# Editing a minibinder against a cyclin-dependent kinase regulatory subunit

The starting design is an 88-residue minibinder that lays its third and fourth helices across the strands and loops of its target, an animal cyclin-dependent kinases regulatory subunit. All structures and outcomes here are computed, so treat them as plausible guesses rather than measurements.

Target: MPTTTMQRLIAYSDKYEDDHFEYRHVVLPTELVKQVPRLHLMTETEWRNLGVQQSPGWVHYMIHNPEPHILLFRRTKP

Starting design: SEEEDKLIERYMREFRRILEEKPEEKYVIELIEELFEKISKLSERAARRFRVLIYQELFERGLGYDFLRVDKVISTAWRRLEAERRAQ

The two are predicted to dock like this:
Amino acid sequence: MPTTTMQRLIAYSDKYEDDHFEYRHVVLPTELVKQVPRLHLMTETEWRNLGVQQSPGWVHYMIHNPEPHILLFRRTKP
Amino acid sequence: SEEEDKLIERYMREFRRILEEKPEEKYVIELIEELFEKISKLSERAARRFRVLIYQELFERGLGYDFLRVDKVISTAWRRLEAERRAQ
């Protein structure tokens, strides 16, 4: 589990959207990068264990390989 | 509209073609700003879709640009577009 200090360093973008989804990217501090899986998209449990704090429904949907500490999320619109 | 969707596809083809040349980040920033100027003349729906497509293209290509700097450029262009729409 990351420390409270590490959780405070996690940055959350504003949301953006198309007709069907909301999107957001989350930037992890460098110290957490080694914990990011490179070959599979994370489950909710996995990204919560990294310290990401956001409401249910967000899906880790794409990997940005050059900067894996930037997590890409989307969520179905209500 | 179908016409706006085709125009977005044309803009995205141009964007992709330029990115294949792996340009310096400053030229990508200039291109993004120019494309958002053109997009500002389209519907809000089309502009929202374009914003998503630009992000996804940059993420998928992984060209090693400073993501936070590019993100700030896109966000700034978006806020200008929103402000222009409110003034109309």

Helix 3 supplies most of the contacts. Its R45 and R48 form salt bridges with target D19 and E17, while R51, V52 and Y55 gather around target Y16. Further along, Q56 and E60 rest on target M62, and F59 meets target H64 and L72. From helix 4, F67 covers target H25 and I70, and D71 hydrogen-bonds to that same histidine. Every swap is made in the binder, and each round is compared with the best design so far.

## Round 1: E60L + D71T

With E60L + D71T, the modelled interface deteriorates sharply. Beforehand, E60 lies against target M62 and D71 bonds to target H25; afterwards, the binder cannot be placed reliably. Leucine should suit a methionine neighbour, so suspicion falls on threonine as a poor stand-in for aspartate, though the swaps are not tested separately.

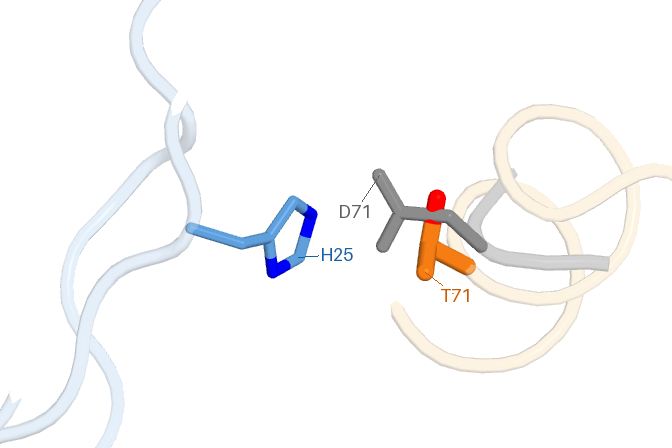
D71T beside target H25, with the old side chain in gray, the new one in orange and the target in blue. The close-ups each come from a single predicted structure, whose polar contacts are dashed; only those that persist from model to model count as bonds in the text.

## Round 2: V52G + F67Y

V52G + F67Y is predicted to destabilize the complex greatly. V52 normally nestles among target Y16, E17, D18 and Y23, and glycine would vacate that space while loosening the helix. Tyrosine adds a hydroxyl to the ring lying on target H25 and I70. Either could hurt, and no trustworthy pose emerges to tell us more.

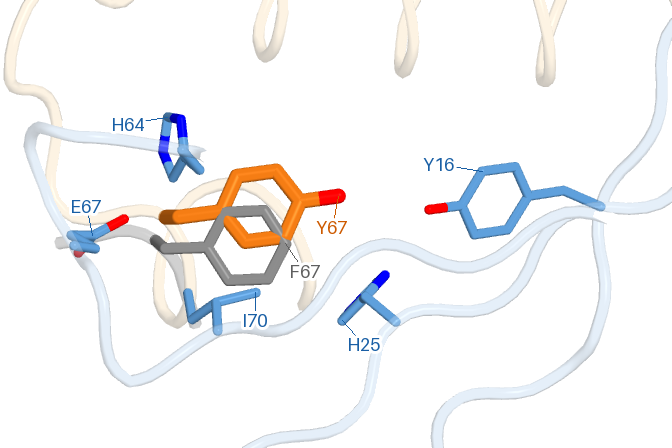
F67Y with target Y16, H25, H64, E67 and I70.

## Round 3: R45Y + Y55F

The swaps R45Y + Y55F bring a steep deterioration in the modelled interface. The first removes the charge that pairs with target D19, and the second takes the hydroxyl off a ring touching target Y16 and H25. Losing these polar groups may matter, but the new contacts are too uncertain to read.

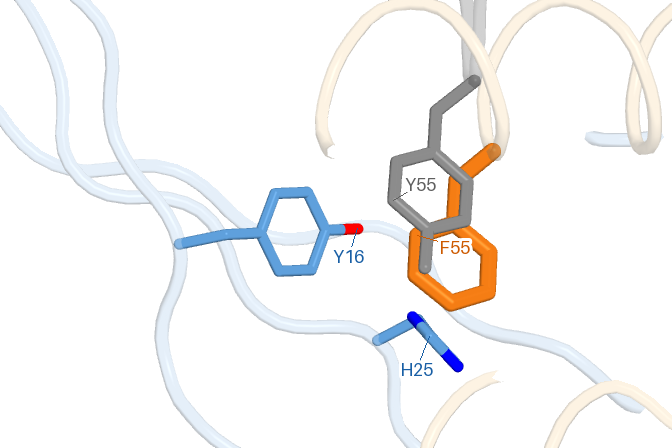
Y55F next to target Y16 and H25.

## Round 4: Y55I + Q56L

Together, Y55I + Q56L are predicted to destabilize the complex. Isoleucine probably cannot match the flat face that tyrosine offers target Y16 and H25, while leucine replaces a polar side chain on target M62. The variant finds no convincing placement, and the starting design stays.

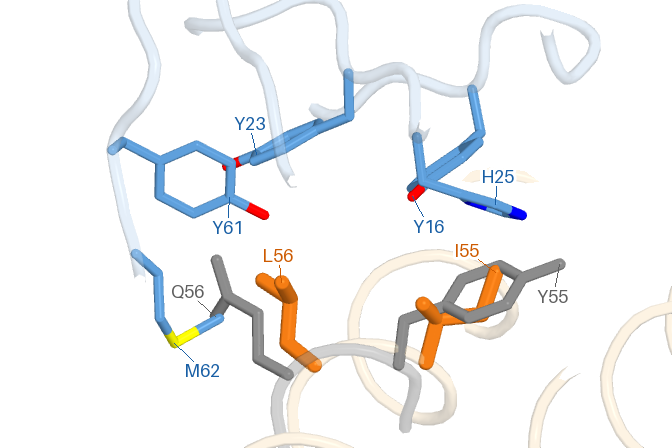
Y55I + Q56L among target Y16, Y23, H25, Y61 and M62.

## Round 5: R48K + G62L

With R48K + G62L, the modelled interface improves. Lysine keeps arginine's salt bridge and packing with target E17. In the binder loop between helices 3 and 4, G62 only grazes target H64 and P66, whereas leucine settles against the proline ring. That added nonpolar contact is a plausible explanation, although lysine may contribute. Both swaps are carried forward.

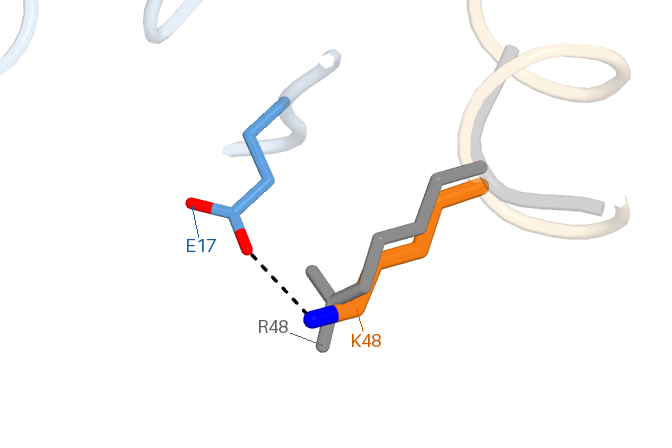
R48K alongside target E17.

## Round 6: L62I + D71F

L62I + D71F makes the modelled interface deteriorate badly. Isoleucine still leans on target P66. Phenylalanine lies against target S13 and H25 but gives up aspartate's hydrogen bond to the histidine, and binder Y55 loses its contact there too. A bulky ring seems to disturb a spot better served by a small polar partner.

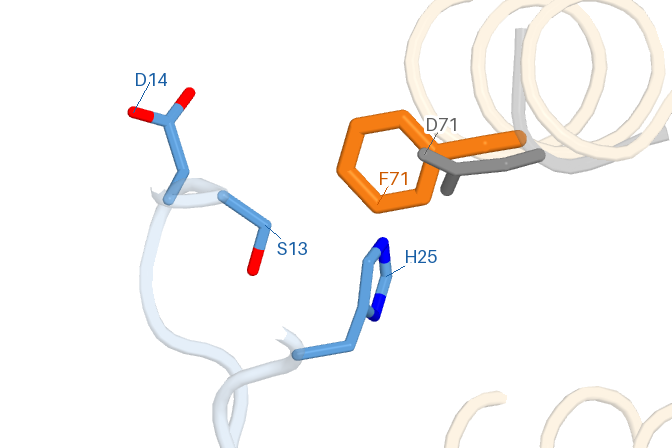
D71F near target S13, D14 and H25.

## Round 7: R45A + F67E

For R45A + F67E, the prediction is a strongly destabilized complex. Alanine trims a side chain that touches target D19. Binder F67 has been covering target H25 and I70 and by now makes a backbone hydrogen bond to target E67. Glutamate would put negative charge beside both a greasy residue and another acid, a likely mismatch, though the resulting pose is unreliable.

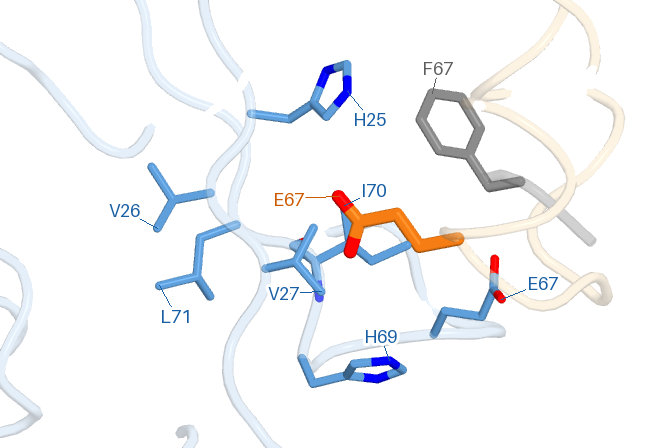
F67E laid onto the earlier design's pose, with target H25, V27, E67 and I70 among the residues drawn.

## Round 8: V52A + D71A

The modelled interface deteriorates severely under V52A + D71A. Alanine would fill less of the space between target Y16 and Y23, and its methyl group cannot replace the hydrogen bond to target H25. With no dependable arrangement of the two chains, both remain possible causes.

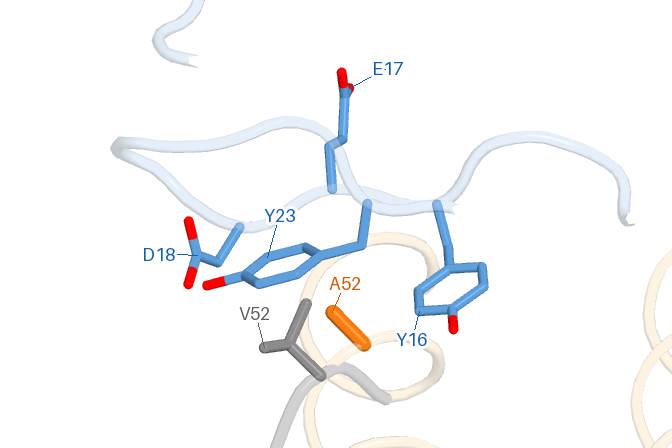
V52A amid target Y16, E17, D18 and Y23.

## Round 9: V52N + Y65D

V52N + Y65D is predicted to destabilize the complex by a wide margin. Asparagine keeps valine's contacts with target E17 and Y23 but loses Y16 and D18, suggesting that a polar amide fits this niche poorly. Binder position 65 only brushes target E67 either way, though aspartate brings a like charge. Elsewhere, binder E60 leaves target M62, and new bonds from binder R51 to the target K15 backbone and from binder R79 to target D14 do not compensate.

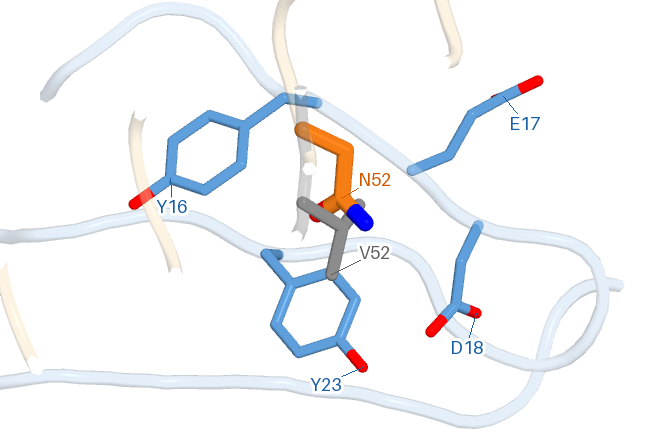
V52N with target Y16, E17, D18 and Y23.

## Round 10: L62Q + F67M

With L62Q + F67M, the modelled interface improves greatly. Glutamine stays against target P66 and adds hydrogen bonds to target N65 and the backbone of target I63, which leucine's side chain cannot make. Methionine trades phenylalanine's contacts with target H25 and I70 for target H64, keeping the backbone bond to target E67, while binder F59 now reaches target I70. Polar pairing with the loop and a more flexible neighbour may both help. This becomes the best design so far.

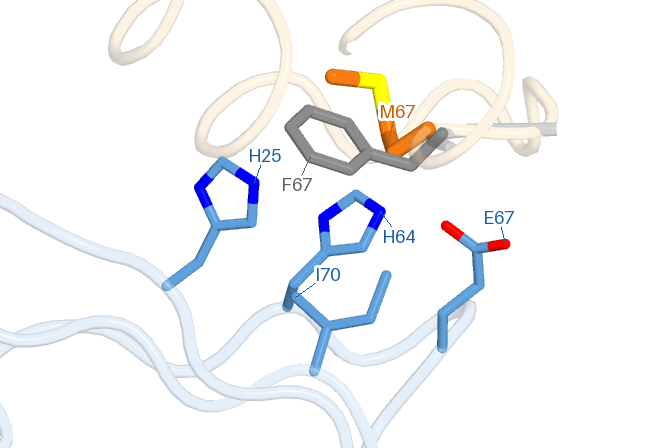
F67M among target H25, H64, E67 and I70.

## Round 11: E60Q + Q62G

The pair E60Q + Q62G is predicted to destabilize the complex heavily. Glycine forfeits both hydrogen bonds to the target loop and merely skims its H64 and P66. Binder Q60 hardly reaches target M62, and binder L68 loses contact with target I70. This fits a useful role for Q62 without isolating it.

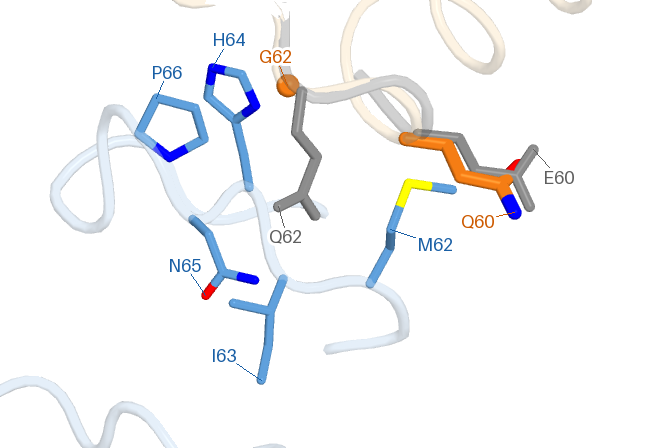
E60Q + Q62G along target M62, I63, H64, N65 and P66.

## Round 12: V52A + F59L

After V52A + F59L, the modelled interface deteriorates drastically. Both swaps shrink well-surrounded side chains: V52 by target Y16 and Y23, and F59 across target H64, I70 and L72. The binder has no clear seat afterwards, perhaps because too little nonpolar surface meets the target.

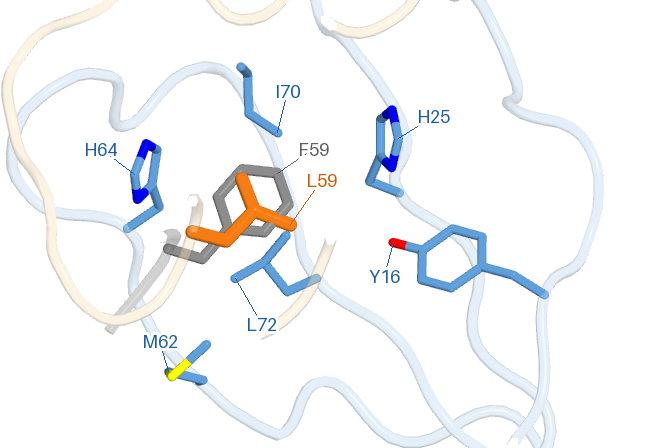
F59L with target Y16, H25, M62, H64, I70 and L72.

## Round 13: Q62F + M67R

Q62F + M67R yields a large predicted destabilization. Phenylalanine loses glutamine's hydrogen bonds and finds no lasting contact. Arginine leaves target H64 for a salt bridge with target E67, and binder R79 pairs with target D14. Meanwhile, binder F59 and L68 stop packing against target H64 and I70, respectively. The new charge pairs apparently cannot repay these losses.

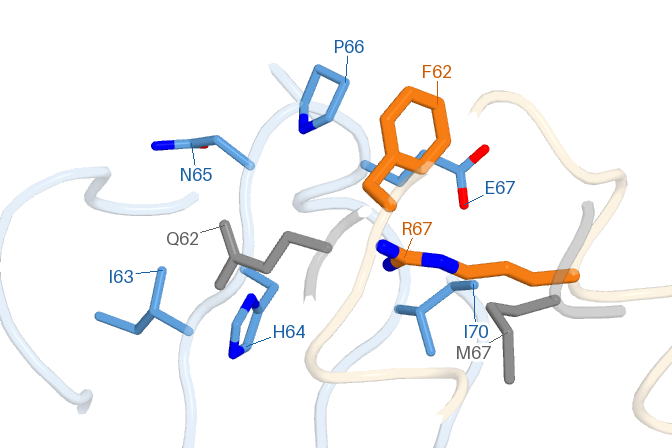
Q62F + M67R beside target I63, H64, N65, P66, E67 and I70.

## Round 14: K48R + L68K

Under K48R + L68K, the modelled interface deteriorates sharply. Arginine preserves the salt bridge to target E17, and binder Q62 shifts its bond with target N65 to that residue's backbone. The clearer loss is L68, which lies on target V27 and I70 where lysine makes no persistent contact. A charged side chain probably suits that greasy patch poorly.

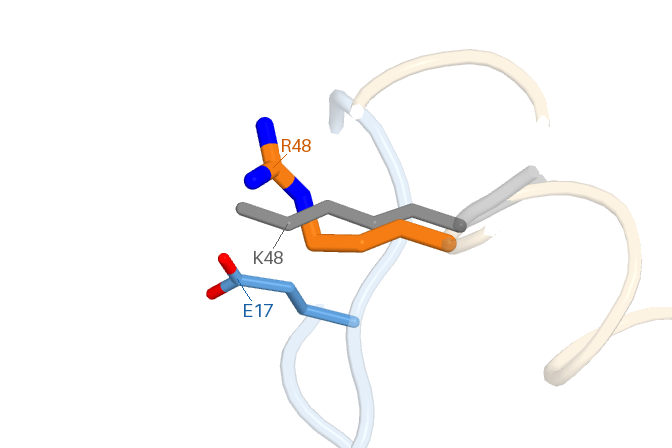
K48R next to target E17.

## Round 15: R49K + Q56N

R49K + Q56N is predicted to destabilize the complex greatly. Lysine loses arginine's faint touch on target E17. Binder Q56, now only grazing target Y23, Y61 and M62, becomes an asparagine that hydrogen-bonds to Y61. Binder Q62 and R79 also gain contacts with target H64 and D14. The contacts do not explain this result.

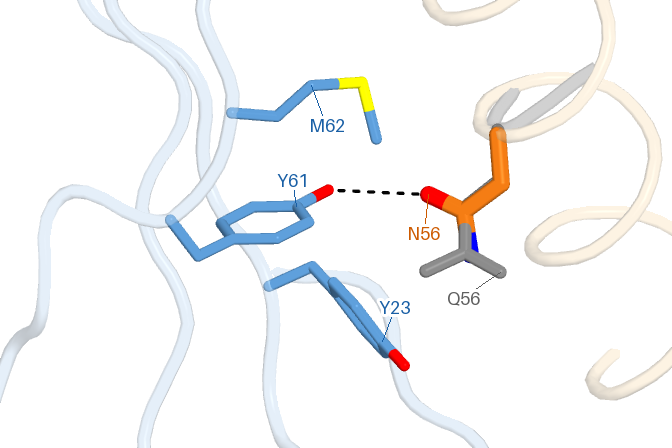
Q56N near target Y23, Y61 and M62.

## Round 16: K48R + R49K

With K48R + R49K, the modelled interface deteriorates. Binder R48 keeps the salt bridge to target E17 but lacks lysine's packing there, and position 49 stays marginal. Binder Q56 gains contact with target Y23, and Q62 bonds to the target N65 backbone. The lost packing is at most a tentative explanation, since arginine retains it in round 14.

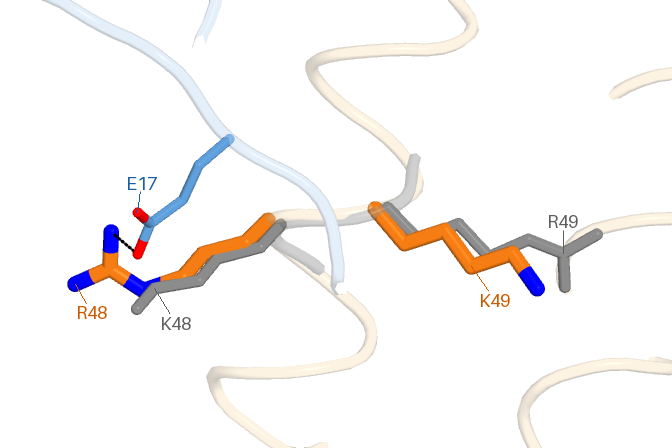
K48R + R49K beside target E17.

## What this target wants

The best design overall comes from round 10. It carries R48K + G62Q + F67M relative to the start, and its confidently modelled interface is greatly improved.

Final design: SEEEDKLIERYMREFRRILEEKPEEKYVIELIEELFEKISKLSERAAKRFRVLIYQELFERQLGYDMLRVDKVISTAWRRLEAERRAQ

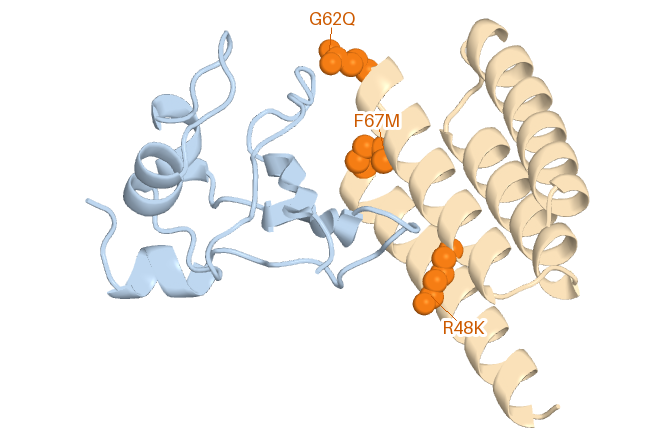
The final complex, with the target in pale blue, the binder in pale orange and side chains that differ from the start as orange spheres.

Because the swaps come in pairs, preferences at single positions are inferences. The predictions favor a largely nonpolar contact surface on the binder: valine at 52 by target Y16 and Y23, tyrosine at 55 on target Y16 and H25, phenylalanine at 59 across target H64, I70 and L72, methionine at 67 on target H64, and leucine at 68 on target V27 and I70.

Around that surface, they favor matched polar partners: binder R45 and K48 facing the target's acidic D19 and E17, aspartate at 71 for target H25, and glutamine at 62 to bond with the target loop at I63 and N65. They argue against shrinking the nonpolar anchors, making position 52 polar, charging 67 or 68, adding bulk at 71, or trading close packing for an extra salt bridge.